# Replacements in a minibinder against an Acetobacter cupin

Target, a cupin type-1 domain-containing protein from Acetobacter: MKKIVLSALLMLGLHSAAMAETYTFTPDDFTYITVHDVAKIAPVVMDETGKPKTVFLKIPKGNILPPPGVEKGYRVFTVISGPVFWGDGDVVDPAKEKRLPAGSVIVVPPMKGHHWVAAREGDILMQGVVVPDKTFVPVIANKIAN

Starting minibinder, 74 residues: SEEERKEAIEAIKLVIENYDEADETGDPKYVKIVAENLGIVLEYFGIPIQEFAVYAFFGEANKYMEKLLKKAEQ

Folding the sequences together gives this model.
């Protein structure tokens, strides 16, 4: 019985099998969980192991999300509102930050964990998507290669 | 109950033992073991899937499960 409950939860998106429709969510549908006391994350799409593939990330002005753990796939973030102050390294250093306005895209390679995100000018909202590393080819590959 | 606690402890151990293989390979055998036993764990503690998912997003799925194991064994 309990195993059926988990399967139903993980397959909620598949429950409408006969006349499948587009699944839509508005911001009021998201459940935000506070992490590291400085950020809120809403997982929206998850795989069957409960691992998120699409999230929304909020960082209130004045907070810094410290270096996270690693991820085997690419993490692709789009800045919805910001700017985002993004730094690479183990230690937060404002002089090393890149200012990324709304509309910016951040591509985090697999297994990279040494970065931080600072909300220095305003609240940050980003969408994050996990993309398998074997299938990812950025449109601007010339920039990455050079 | 003690029976539910014992079931939860076994389920936590099964998640810890199989999570990395399920995540690395996507093999349905390991994915099914993780999905079924994760459900048992979350129901026992009354934890929403979103809480686990956030820890998994940061690569802390098994660290989170270890914390739950300690709690259930007390």
């Amino acid at each position: 019985m309990k195993k059926i409950v988990l399967s139903a939860l993980l397959m909620l998106g598949l429950h409408s099998a006969a006349m499948a429709e587009t699944y839509t969510f508005t911001p009021d549908d998201f459940t935000y969980i506070t992490v590291h006391d400085v950020a809120k994350i809403a997982p929206v799409v998850m795989d069957e192991t409960g691992k998120p593939k699409t999230v929304f990330l909020k960082i209130p002005k004045g907070n810094i999300l410290p270096p996270p753990g690693v991820e085997k796939g690419y993490r692709v973030f789009t800045v919805i509102s910001g700017p985002v102050f993004w730094g690479d390294g183990d230690v937060v250093d404002p002089a090393k930050e890149k200012r990324l306005p709304a509309g910016s895209v951040i591509v985090v390679p697999p297994m990279k964990g040494h970065h931080w995100v600072a909300a220095r000018e305003g609240d940050i909202l980003m969408q994050g998507v996990v993309v398998p590393d074997k299938t990812f080819v950025p449109v601007i590959a010339n920039k990455i290669a050079n | 109950s003690e029976e539910e606690r014992k079931e939860a402890i076994e389920a936590i151990k099964l998640v810890i033992e199989n999570y990395d293989e399920a995540d690395e390979t996507g093999d349905p055998k390991y994915v099914k073991i993780v999905a079924e036993n994760l459900g048992i764990v979350l129901e026992y503690f009354g934890i929403p899937i979103q809480e686990f998912a956030v820890y998994a997003f940061f690569g802390e799925a098994n660290k989170y499960m270890e914390k739950l194991l300690k709690k259930a064994e007390q």

The site combines a largely nonpolar patch on the target's strands, including Ile33, Ile41, Pro43, Met46, Val55, Phe77 and Val130, with a loop running from Glu48 to Pro52. The binder lays helix 3 across the patch, while helices 1 and 2 meet the loop. All structures and binding effects here come from computation rather than experiment.

Each mutant is built on and compared with the current lead, initially the starting design. Replaced residues always belong to the binder.

## 1. E36S+L38Y+Q50T

Q: In helix 2, Glu36 has no steady target contact and Leu38 grazes target Thr49. Gln50, in helix 3, rests on target Thr31, Ile33 and Pro43. What does E36S+L38Y+Q50T do?

A: Predicted binding is weaker, and no reliable pose emerges. Threonine may be too short to cover glutamine's patch, but any of the replacements could be responsible.

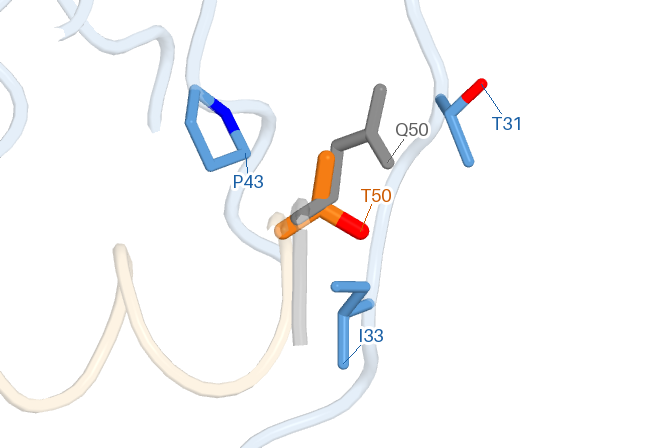
Q50T near target Thr31, Ile33 and Pro43, with the old side chain gray, the new one orange and target residues blue. Dashes in these pictures mark polar contacts in a single prediction; the text counts only contacts that most of the models share.

## 2. Y19Q+V31R

Q: Tyr19 in helix 1 hydrogen-bonds to target Thr49, and Val31 in helix 2 lies against target Glu48 and Thr49. How does Y19Q+V31R fare?

A: It is expected to help greatly and becomes the current lead. Gln19 hydrogen-bonds to target Lys51, while Arg31 forms salt bridges with target Asp47 and Glu48 and still touches Thr49. Binder Asp20 also pairs with target Lys72. Better matching of the loop's charges probably explains the gain, though neither replacement is tested alone.

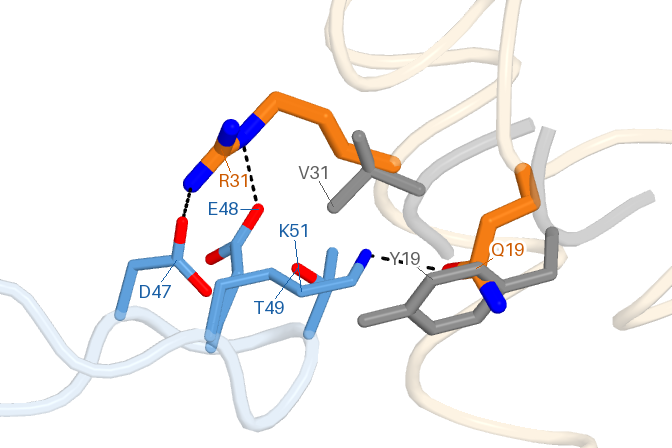
V31R and Y19Q with target Asp47, Glu48, Thr49 and Lys51.

## 3. F52L+F57M

Q: In helix 3, Phe52 covers target Gly50 and Lys51. Phe57 sits among target Pro52, Val55, Arg75, Phe77 and Val130, its backbone hydrogen-bonded to Arg75. What follows from F52L+F57M?

A: Predicted binding is much weaker. Leu52 has no lasting contact, and Met57 touches target Ile41, Pro52 and Val55 but loses Arg75, Phe77 and Val130. The bond from binder Gln19 to target Lys51 also goes. These nonaromatic side chains probably cannot cover what the broad rings do.

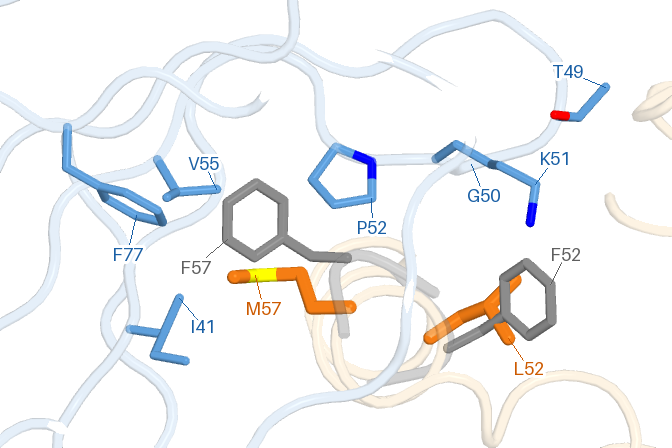
F57M and F52L with target Ile41, Gly50, Lys51, Pro52, Val55 and Phe77.

## 4. K67M

Q: Lys67 in helix 4 makes no steady contact with the target. What is the effect of K67M?

A: Predicted binding is essentially unchanged, and the current lead stays. Methionine finds no partner either, so this position seems to lie outside the interface.

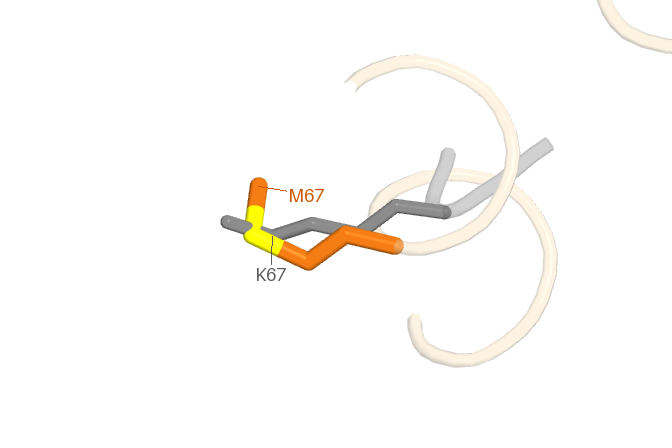
K67M, with no target residue near enough to draw.

## 5. A53M+F58Y

Q: In helix 3, Ala53 nestles against target Pro43, Met46 and Pro52, and Phe58 against target Val35, Ile41, Leu65 and Pro68. How does A53M+F58Y compare?

A: The pair is expected to hurt badly, leaving no dependable pose. Methionine may crowd alanine's small space, and tyrosine's hydroxyl may suit its nonpolar neighbours poorly. This mutant cannot separate those effects.

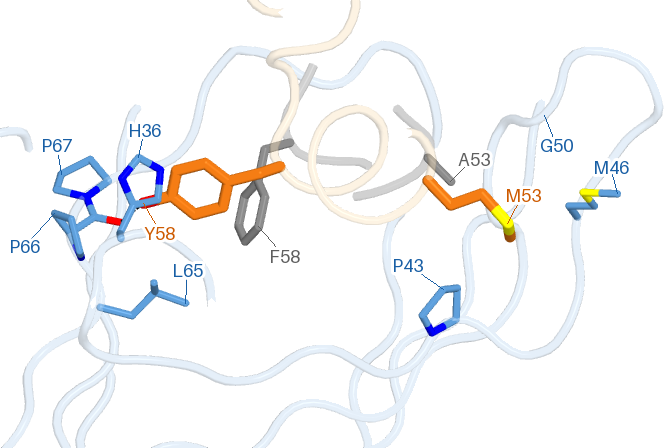
F58Y and A53M near target Pro43, Met46, Leu65, Pro66 and Pro67.

## 6. E51I

Q: Glu51 lies in helix 3 but holds no steady target contact. What happens with E51I?

A: Predicted binding is stronger, making this the current lead. Ile51 meets target Ile33 and binder Gln50 regains target Thr31, although contacts with target Val35 and Leu65 lapse. Swapping a charge for a branched hydrocarbon plausibly extends the nonpolar interface at its edge.

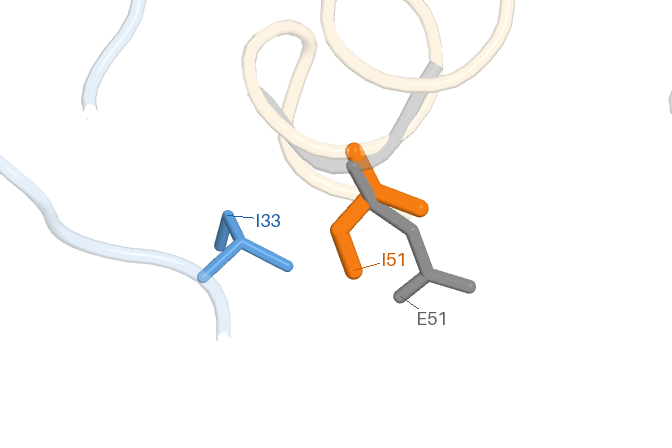
E51I beside target Ile33.

## 7. A61K

Q: Ala61 in helix 4 just brushes target Lys51. What does A61K bring?

A: A large loss in predicted binding. Lys61 puts its positive charge close to target Lys51, which loses its hydrogen bond with binder Gln19 and its contact with Ala56. Binder Phe57 also loses its backbone bond to target Arg75. Repulsion between the lysines likely unsettles the surrounding interface.

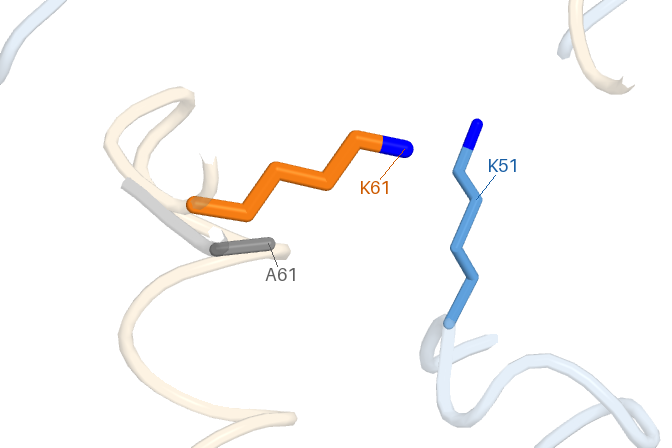
A61K beside target Lys51.

## 8. A53F

Q: The methyl group of Ala53 faces target Pro43, Met46 and Pro52. How does A53F fare on its own?

A: It is expected to hurt severely, and the binder has no convincing placement. Phenylalanine is nonpolar like these neighbours, so size is the likely problem: its ring may hold helix 3 off the surface.

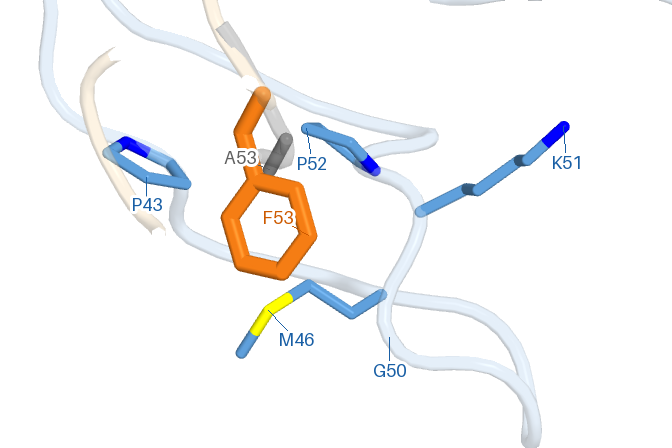
A53F with target Pro43, Met46, Gly50, Lys51 and Pro52.

## 9. F52W

Q: Phe52 lies over target Gly50 and Lys51 in the loop. What comes of F52W?

A: Predicted binding is weaker. Trp52 keeps Gly50 and hydrogen-bonds to the backbone of target Thr49, but no longer rests on Lys51. The new bond apparently does not make up for a poorer fit of the larger ring.

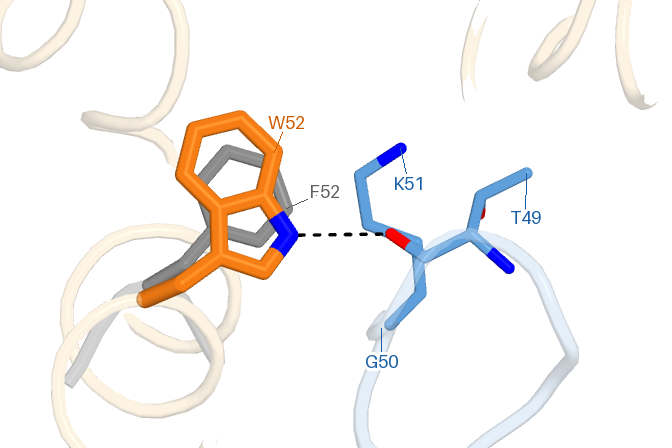
F52W with target Thr49, Gly50 and Lys51.

## 10. D20S

Q: Asp20 in helix 1 forms a salt bridge with target Lys72. What does D20S do?

A: Predicted binding stays about level, so the current lead is kept. Ser20 has no steady contact, suggesting that the bridge contributes little, as is common for charge pairs exposed to water.

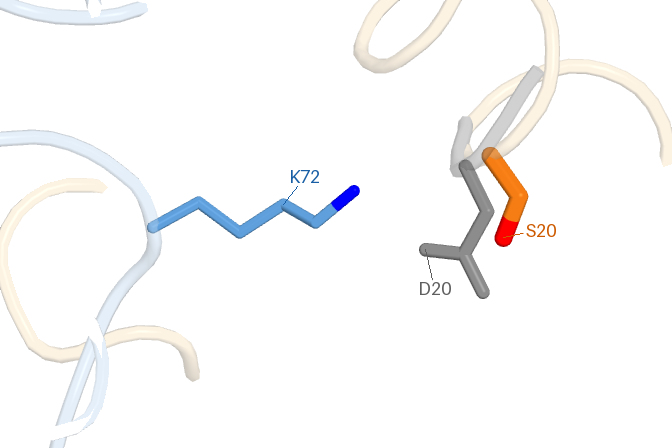
D20S near target Lys72.

## 11. F57W+A61P+E73K

Q: Phe57 sits among target Ile41, Pro52, Val55, Arg75, Phe77 and Val130. In helix 4, Ala61 skims target Lys51 and Glu73 has no steady partner. How does F57W+A61P+E73K compare?

A: The combination is expected to help and becomes the current lead. Trp57 trades target Ile41 for Gly128, keeping the other contacts and the backbone bond to Arg75. Pro61 rests on target Lys51 without adding charge, Lys73 finds no partner, and the Asp20 salt bridge disappears. A fuller pocket and a snugger loop contact are plausible causes, but credit cannot be divided.

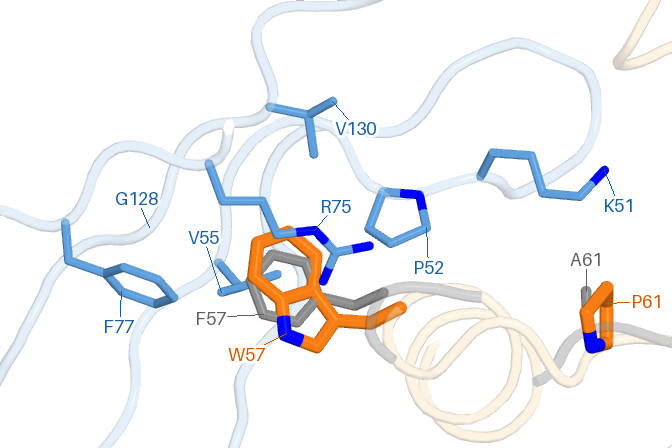
F57W and A61P with target Lys51, Pro52, Val55, Arg75, Phe77, Gly128 and Val130.

## 12. D23T+L38Y+F58M

Q: Asp23 in helix 1 forms a salt bridge with target Lys51, Leu38 grazes target Thr49 and Gly50, and Phe58 leans on target Ile41 and Pro68. What follows from D23T+L38Y+F58M?

A: Predicted binding is far weaker, with no trustworthy pose. The mutant removes a charge partner and an interface ring while adding bulk beside the loop, and any of these could matter.

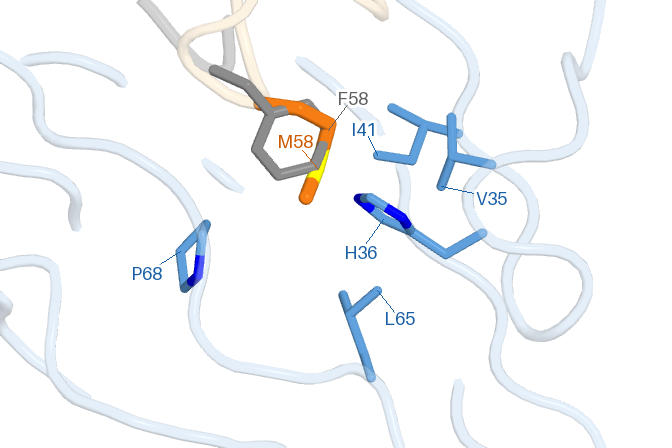
F58M with target Val35, His36, Ile41, Leu65 and Pro68.

## 13. I51T+A53L

Q: Ile51 now only lightly touches target Ile33, while Ala53 still fits against target Pro43, Met46 and Pro52. What is the effect of I51T+A53L?

A: These replacements are expected to hurt greatly, and the pose becomes uncertain. Crowding by Leu53 would agree with the A53F result, though the more polar Thr51 may contribute.

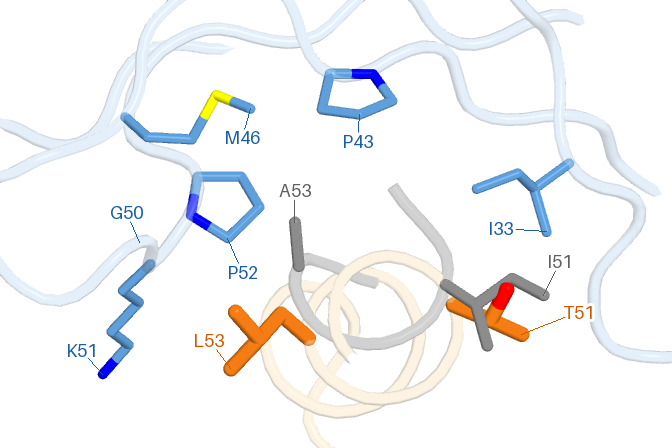
A53L and I51T with target Ile33, Pro43, Met46 and Pro52.

## 14. W57Y

Q: Trp57 contacts target Pro52, Val55, Arg75, Phe77, Gly128 and Val130. What happens with W57Y?

A: Predicted binding drops sharply, and no reliable pose remains. Smaller size is an incomplete explanation, since phenylalanine occupies this pocket in earlier leads. Tyrosine may instead push its hydroxyl into nonpolar surroundings with no hydrogen-bond partner.

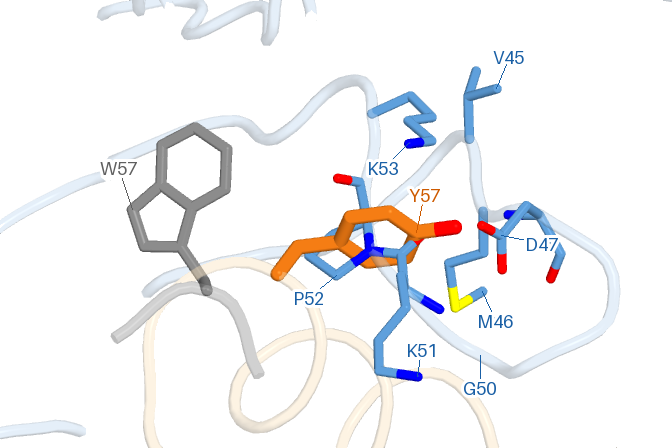
W57Y laid onto the earlier design's pose, near target Val45, Met46, Asp47, Lys51 and Pro52.

## 15. R31K+A35T+A53K

Q: Arg31 pairs with target Glu48 and touches Thr49, Ala35 in helix 2 also meets Glu48, and Ala53 faces target Pro43, Met46 and Pro52. How does R31K+A35T+A53K fare?

A: Much weaker binding is predicted, without a credible pose. A long, charged lysine in the tight nonpolar space at position 53 is the likeliest cause, although the helix 2 replacements are not tested separately.

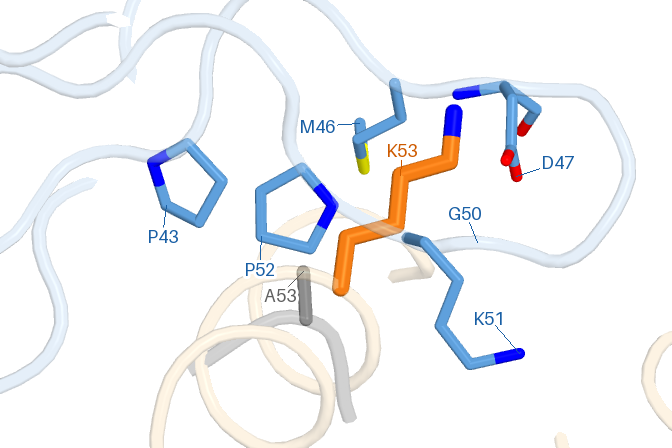
A53K laid onto the earlier design's pose, near target Pro43, Met46, Asp47 and Pro52.

## 16. R31V+L38R

Q: Arg31 holds its salt bridge to target Glu48, and Leu38 is only just in contact with target Thr49 and Gly50. What does R31V+L38R do?

A: It is expected to hurt substantially, giving no well-defined pose. Valine cannot form the bridge, but the starting design adopts a pose with Val31, so Arg38 may share the blame, perhaps by disturbing the binder's own packing.

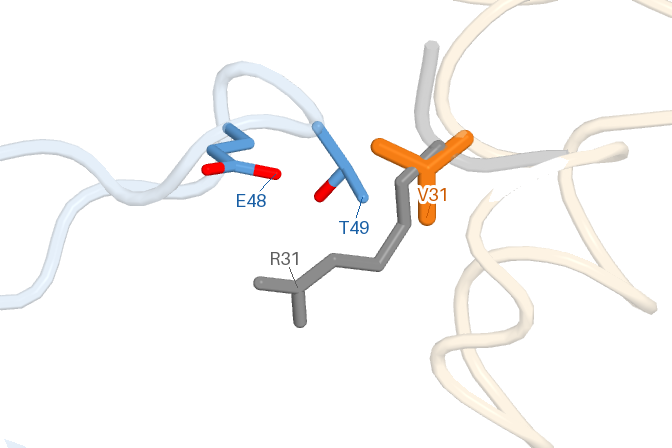
R31V with target Glu48 and Thr49.

## The resulting design

The best design is mutant 11, which carries Y19Q+V31R+E51I+F57W+A61P+E73K. Its interface is modelled with confidence, and its predicted binding is far stronger than that of the starting design.

Final sequence: SEEERKEAIEAIKLVIENQDEADETGDPKYRKIVAENLGIVLEYFGIPIQIFAVYAWFGEPNKYMEKLLKKAKQ

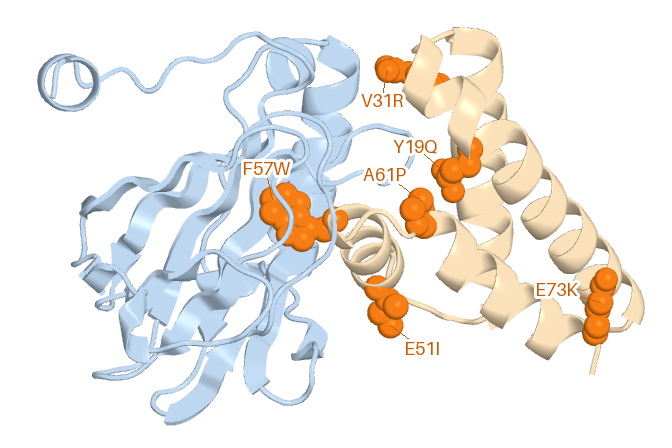
The whole final complex, with the target pale blue, the binder pale orange and side chains that differ from the start as orange spheres.

## What this target wants

The predictions favor a closely fitted, mostly nonpolar helix 3. Binder position 53 does best as alanine against target Pro43, Met46 and Pro52; every mutant with something larger there fares much worse. Position 57 suits tryptophan or phenylalanine in the pocket around target Val55, Phe77 and Val130. Phenylalanine is preferred at 52 and isoleucine at 51. Gln50, Val54 and Phe58 complete this face, though their individual contributions are not isolated.

Around the target's loop, the predictions favor complementary polar groups: binder Arg31 toward target Glu48, and binder Gln19 and Asp23 toward target Lys51. Position 61 suits a compact, uncharged residue such as proline or alanine. Positions 20 and 67 appear tolerant.

The changes to avoid are bulk at 53, tyrosine at 57, tryptophan at 52 and positive charge at 61. Replacing Leu38 or Phe58, or putting leucine at 52 and methionine at 57, also looks risky, though that evidence comes only from combined replacements.